# Mutating a Nanobody Against a Bacterial OmpA-like Domain

The target was a bacterial OmpA-like domain-containing protein: MYGIYFDTGQSVIKPESEAAMSEIAKLLKKEAGMKVNVVGHTDNVGGIDSNMKLSQARADAVVQALVGKYGIGANRLKAYGVGPLAPVASNDTEEGKAKNRRVELVKQ

The starting binder was a nanobody (VHH): QVQLVETGGGLVQPGGSLRLSCTASGFTFIIELATWYRQAPGKQRELVAVIVDAIGLRNYTDSVRGRFTISRDNTKNMVYLQMNSLKPEDTAVYYCNVNHLDSWGQGTQVTVSS

A model of the two together, with the target as the first chain:
Amino acid sequence: MYGIYFDTGQSVIKPESEAAMSEIAKLLKKEAGMKVNVVGHTDNVGGIDSNMKLSQARADAVVQALVGKYGIGANRLKAYGVGPLAPVASNDTEEGKAKNRRVELVKQ
Amino acid sequence: QVQLVETGGGLVQPGGSLRLSCTASGFTFIIELATWYRQAPGKQRELVAVIVDAIGLRNYTDSVRGRFTISRDNTKNMVYLQMNSLKPEDTAVYYCNVNHLDSWGQGTQVTVSS
């Protein structure tokens, strides 16, 4: 449900996603037993090995922020990087690629 | 140290089927994410399929969607790729990977030829 976005080739959370990060942290603090899967994605640009690693790095960056900045227990968060194989928009346009450069949080 | 062993390749006619297996060995190892890749001669390695059971994710590159099925058996630390309706362009060495390991197996050769 929540999307956290990234620029091409980067695993740094974009400033416009800070509000989404804050809302996710509020939900996790309110629901103390909730565990989430943190799933990183890429667009289709670049090599496959690098995209697999980048998607994992994006998921890890979101986990690190939730743990370090917002105090969420690390045992509540599981990061996965799935590369470019699960697009939510067409990789034929820059607008679609931007939507695919994302991390999604999914309730366990 | 984790080791990956791919088996199940062979020579098959167009339209045929093969089932590849990937055994991951190493201590207390739980497969959380698994992938299959392939590499044809003179081409770059490409990602074929991904599975993450915990999030209900199974997905495939477009050229194999509807023909290949990735699956796994955690009780045996096994990952599978069922390949149906094989075509000459599926000819490649197939490799598995699990949990983003930096190591690779030797792969298994799939050859689709009349």

The site combined a helical face of the target (Ile48, Asp49, Met52, Lys53, Gln56), a strand surface (Asn37, Val39, Lys78, Tyr80, Gly81) and a nonpolar loop (Val82, Leu85, Ala86). The nanobody met it with framework residues and all three complementarity-determining regions (CDRs). Numbering is sequential along each chain and follows no antibody convention.

All structures and effects on binding were computed, not measured. Each mutant was made from, and compared with, the best design so far, called the reference.

## 1. H100K

The H100K mutant was built from the starting design and was predicted to be the weaker binder. In CDR3, His100 had lain against target Met52 and Gln56, hydrogen bonding to Gln56 and the Gly81 backbone. The mutant could not be placed reliably on the target. A flexible, charged lysine probably could not reproduce the ring's shape and bonding geometry.

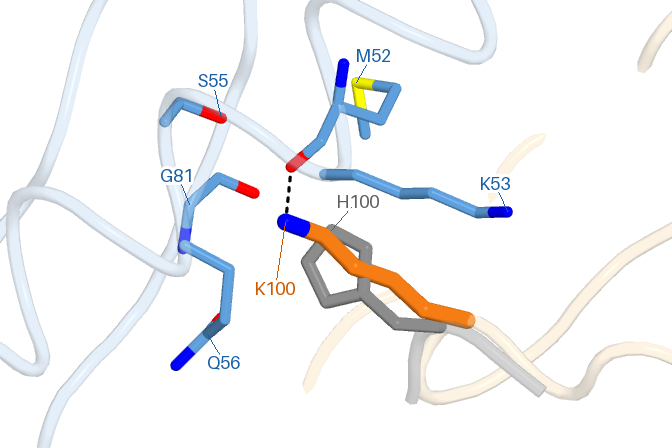
H100K near target Met52, Gln56 and Gly81, with the old side chain gray, the new one orange and target residues blue. Each close-up shows one of several predicted models, with close polar atoms joined by dashes; a bond that most other predictions lack is treated as absent in the text.

## 2. L33M

With L33M present, the binder's hold was predicted to stay about the same. Leu33 in CDR1 only grazed target Gly81 and Val82, whereas methionine rested against Val82. The closer contact brought no evident benefit, so leucine was retained.

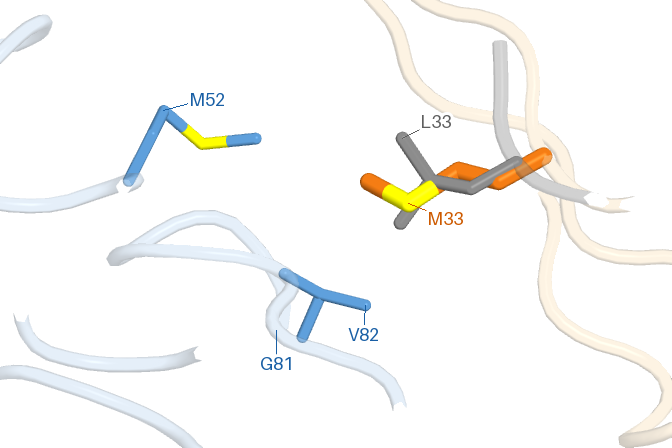
L33M beside target Met52, Gly81 and Val82.

## 3. L57N

When L57N was introduced into the reference, predicted binding weakened. Leu57 in CDR2 had covered target Val82, and the mutant had no dependable binding orientation. A polar amide was presumably a poor partner for valine's hydrocarbon side chain.

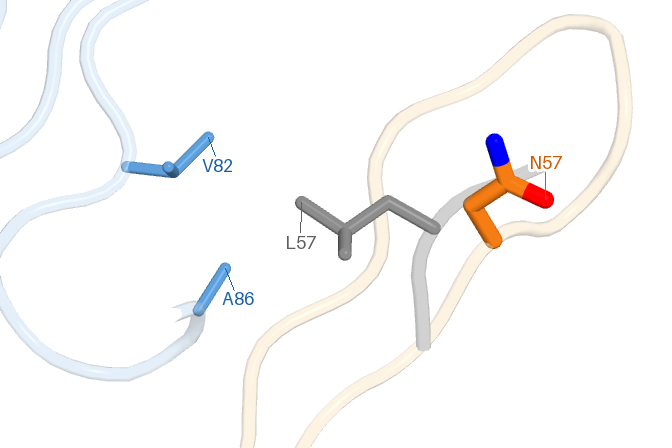
L57N, superimposed on the reference pose, with target Val82 and Ala86.

## 4. I55T

Relative to the reference, I55T was predicted to be detrimental to binding. Ile55 in CDR2 spanned target Asn37, Val39 and Tyr80, but threonine kept only Asn37. Binder Ala54 settled against target Tyr80, apparently without making up for the lost nonpolar coverage of the strands.

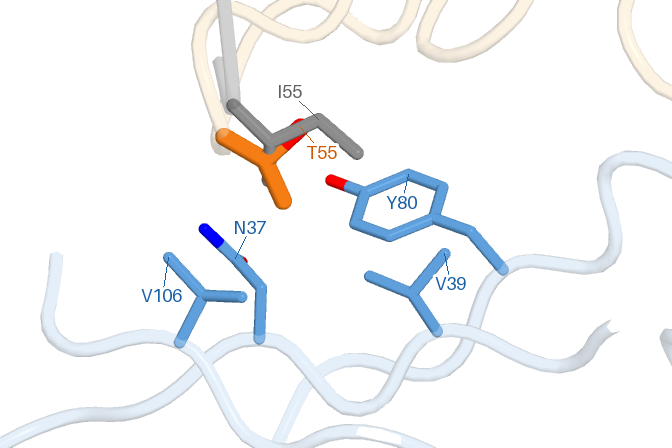
I55T with target Asn37, Val39 and Tyr80.

## 5. L57I

The L57I mutant was expected to bind on par with the reference and was not adopted. Isoleucine merely brushed target Val39 and Val82, and binder Asn59 lost its hydrogen bond to the target Leu85 backbone. Set beside L57N, this suggested that nonpolar character mattered more here than leucine's exact contacts.

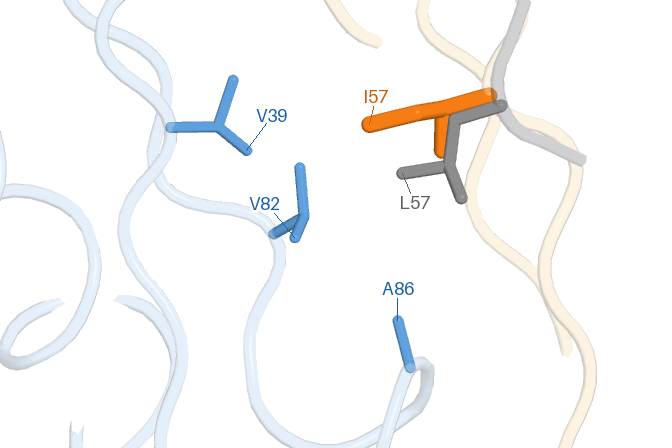
L57I near target Val39, Val82 and Ala86.

## 6. L57F

Built from the reference, the L57F mutant was computed to be the weaker binder. Phenylalanine preserved the contact with target Val82 and added one with Ala86. These contacts did not explain the decline, and Leu57 stayed.

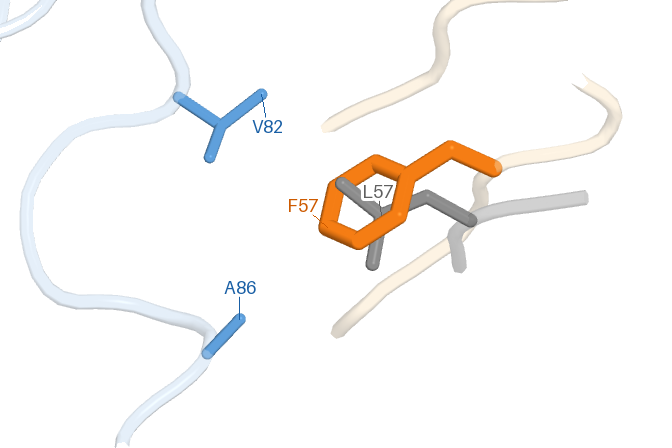
L57F beside target Val82 and Ala86.

## 7. A54L

With A54L in place, the binder's hold was predicted to loosen. At this CDR2 position, both alanine and leucine only skimmed target Asn37 and Tyr80, so the extra bulk found no closer fit. Binder Val50 gained a contact with target Val82, leaving the cause of the loss unclear.

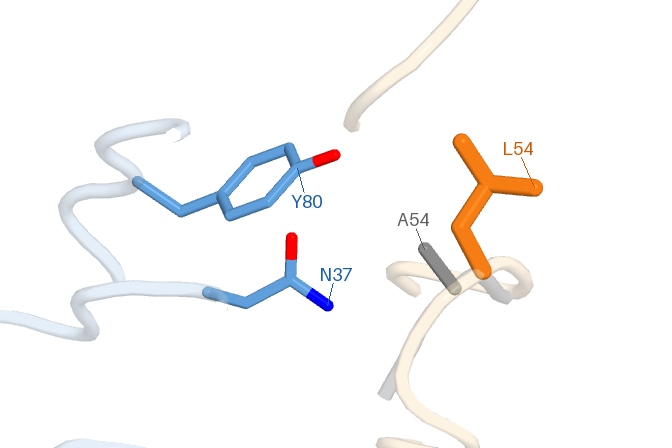
A54L with target Asn37 and Tyr80.

## 8. E32M

When E32M was introduced, predicted binding was greatly weakened. Glu32 in CDR1 had lain along target Lys78 and formed a salt bridge with it. No reliable complex emerged for the mutant. Methionine offers similar reach without the negative charge, which pointed to the ion pair as an important anchor.

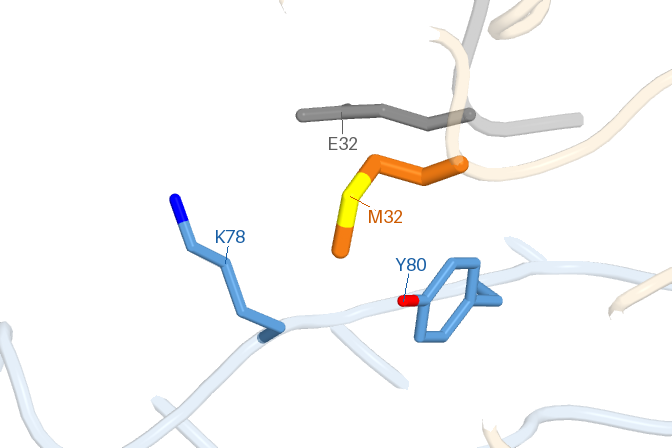
E32M near target Lys78 and Tyr80.

## 9. I30S

Relative to the reference, I30S was predicted to be neutral for binding. Neither side chain at this CDR1 position touched the target consistently, which probably explained why a small polar residue was tolerated. The starting design remained the reference.

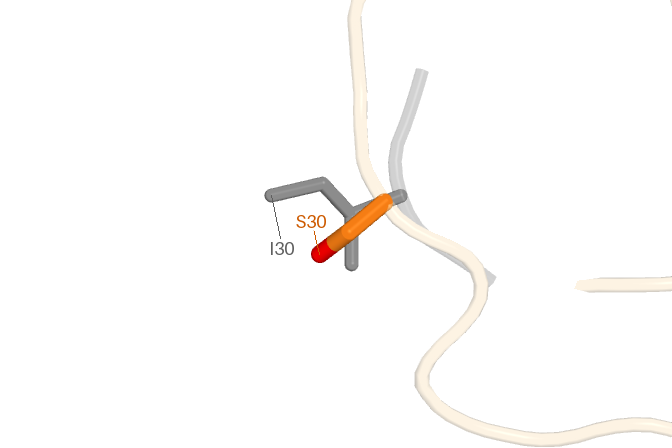
I30S, with no target residue close enough to be drawn.

## 10. V50M

The V50M mutant was expected to bind more strongly and became the new reference. Val50 in CDR2 had reached only target Leu85, whereas methionine engaged Met52, Val82 and Leu85. Its longer, flexible side chain appeared to fill the nonpolar space between the target's helix and loop.

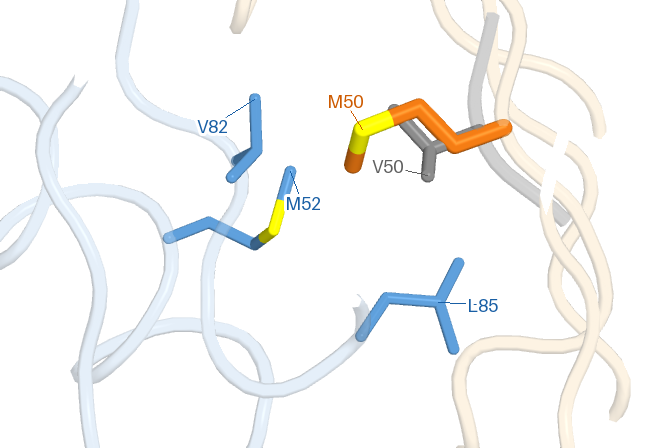
V50M among target Met52, Val82 and Leu85.

## 11. N59L

The N59L mutant, built from the V50M reference, was modelled as the weaker binder. In CDR2, Asn59's hydrogen bond to the target Leu85 backbone gave way to leucine contacts with Val82, Leu85 and Ala86. Framework Leu47 also gained target Met52. However, binder Ile55 lost target Val39 and binder Leu57 lost target Val82, so the local gains may have come at the expense of neighbouring residues.

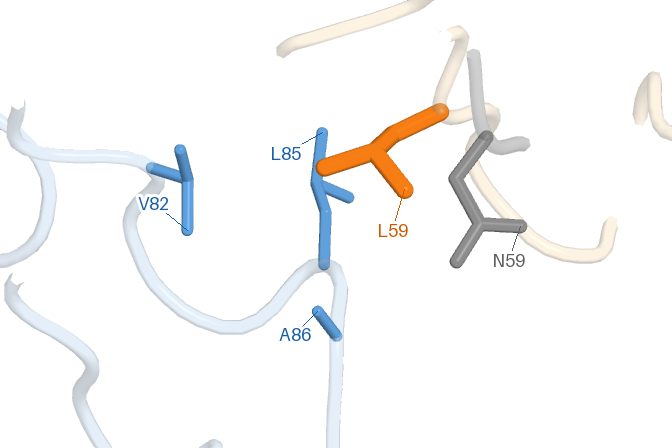
N59L beside target Val82, Leu85 and Ala86.

## 12. I55Q

With I55Q present, the binder's hold was predicted to loosen sharply. Whereas Ile55 had sat across target Asn37, Val39 and Tyr80, the glutamine mutant could not be positioned with confidence. Both a shorter and a longer polar residue had now fared worse, suggesting that this patch needed a hydrophobic partner.

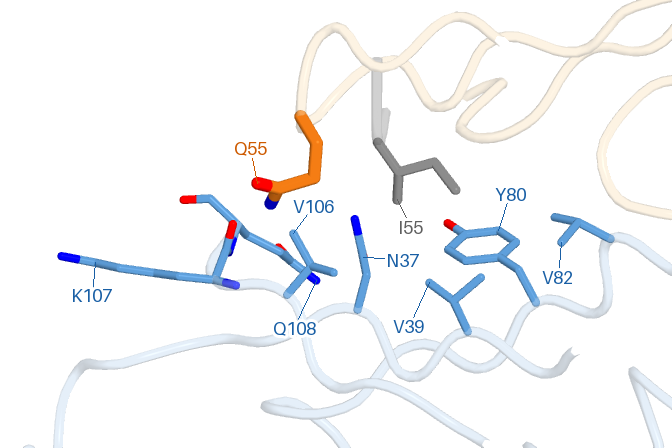
I55Q with nearby target residues, including Asn37, Val39 and Tyr80.

## 13. V52P

When V52P was introduced into the reference, computed binding fell steeply. Binder Val52 had leaned on target Tyr80, and the mutant's placement was uncertain. Proline restricts the backbone and lacks an amide hydrogen, so it may have distorted CDR2 as well as disturbing that contact.

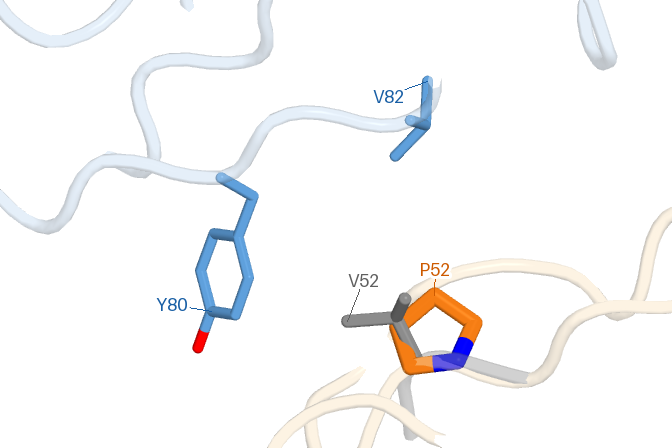
V52P, superimposed on the reference pose, with target Tyr80 and Val82.

## 14. N59F

N59F was predicted to benefit binding, and V50M+N59F became the reference. The hydrogen bond to the target Leu85 backbone was replaced by an aromatic ring lying against that residue. Since leucine had fared worse here, hydrophobicity alone was an insufficient explanation. The flat ring may have fitted without dislodging its neighbours.

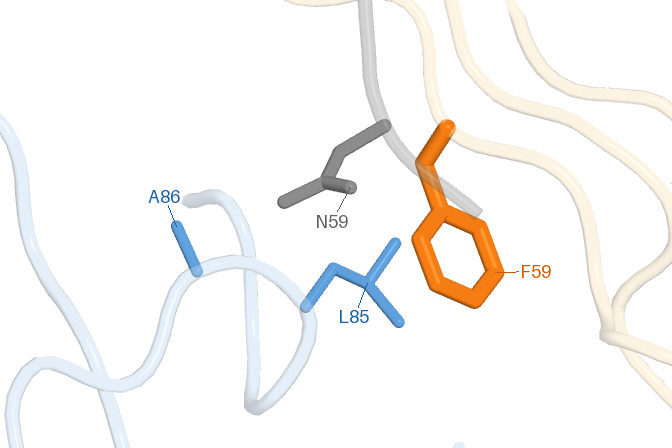
N59F beside target Leu85 and Ala86.

## 15. M50S

The M50S mutant was expected to bind more weakly than the reference. Of methionine's contacts with target Met52, Val82 and Leu85, serine kept only a faint touch on Leu85. Binder Leu33 gained target Met52, and binder His100 gained a hydrogen bond to target Gln56, but these apparently did not compensate. The result supported the case for a long nonpolar side chain, and Met50 was kept.

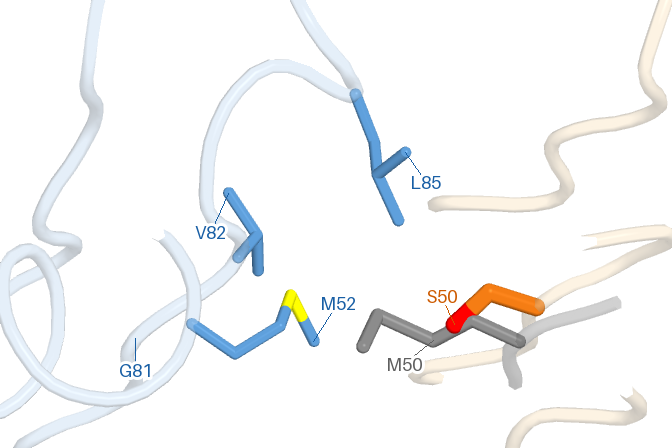
M50S with target Met52, Val82 and Leu85.

## 16. L57F

Built this time from the V50M+N59F reference, the L57F mutant was predicted to be the stronger binder and was adopted. Leucine had engaged target Val82 alone, while phenylalanine reached Val82 and Leu85. In mutant 6, the same mutation had reached Ala86 instead of Leu85 and was unfavorable. Binder Met50, Phe59 or both may have changed how the ring met the loop, but their roles were not separated.

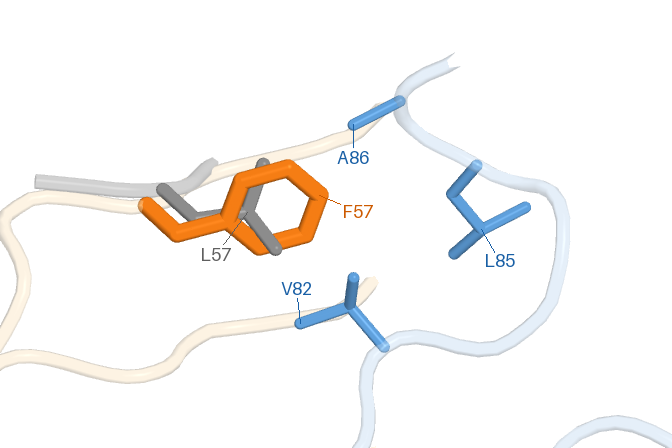
L57F near target Val82, Leu85 and Ala86.

## The final design

The best design carried V50M+L57F+N59F: QVQLVETGGGLVQPGGSLRLSCTASGFTFIIELATWYRQAPGKQRELVAMIVDAIGFRFYTDSVRGRFTISRDNTKNMVYLQMNSLKPEDTAVYYCNVNHLDSWGQGTQVTVSS

It was predicted to bind far better than the starting nanobody, and its interface was modelled with confidence. All three mutations lay in CDR2, and each new side chain contacted target Leu85.

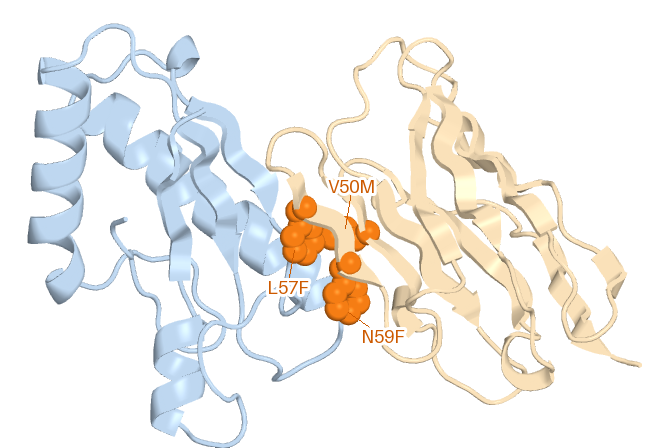
The final complex, with the target pale blue, the binder pale orange and the mutated side chains as orange spheres.

## What this target wants from a binder

The predictions favored large hydrophobic side chains around target Val82 and Leu85: methionine at binder position 50, which also reached target Met52, and phenylalanine at positions 57 and 59. Shape and context appeared to matter, since leucine was unfavorable at 59 and Phe57 helped only in the design that already carried the other two mutations.

Over the strands, the predictions favored keeping the binder's acidic Glu32 opposite target Lys78, and its nonpolar Val52 and Ile55 around target Tyr80. Beside the helix, they preferred histidine to lysine at binder position 100. Framework Tyr37 and Leu47 also made contacts in the final complex, and binder Asp102 formed a salt bridge with target Lys53, but none of these was tested.

The changes most to be avoided, given their large predicted losses, were removal of the charge at binder position 32, proline at 52 and glutamine at 55. Small polar residues at 50, 55 or 57 and leucine at 54 were also disfavored.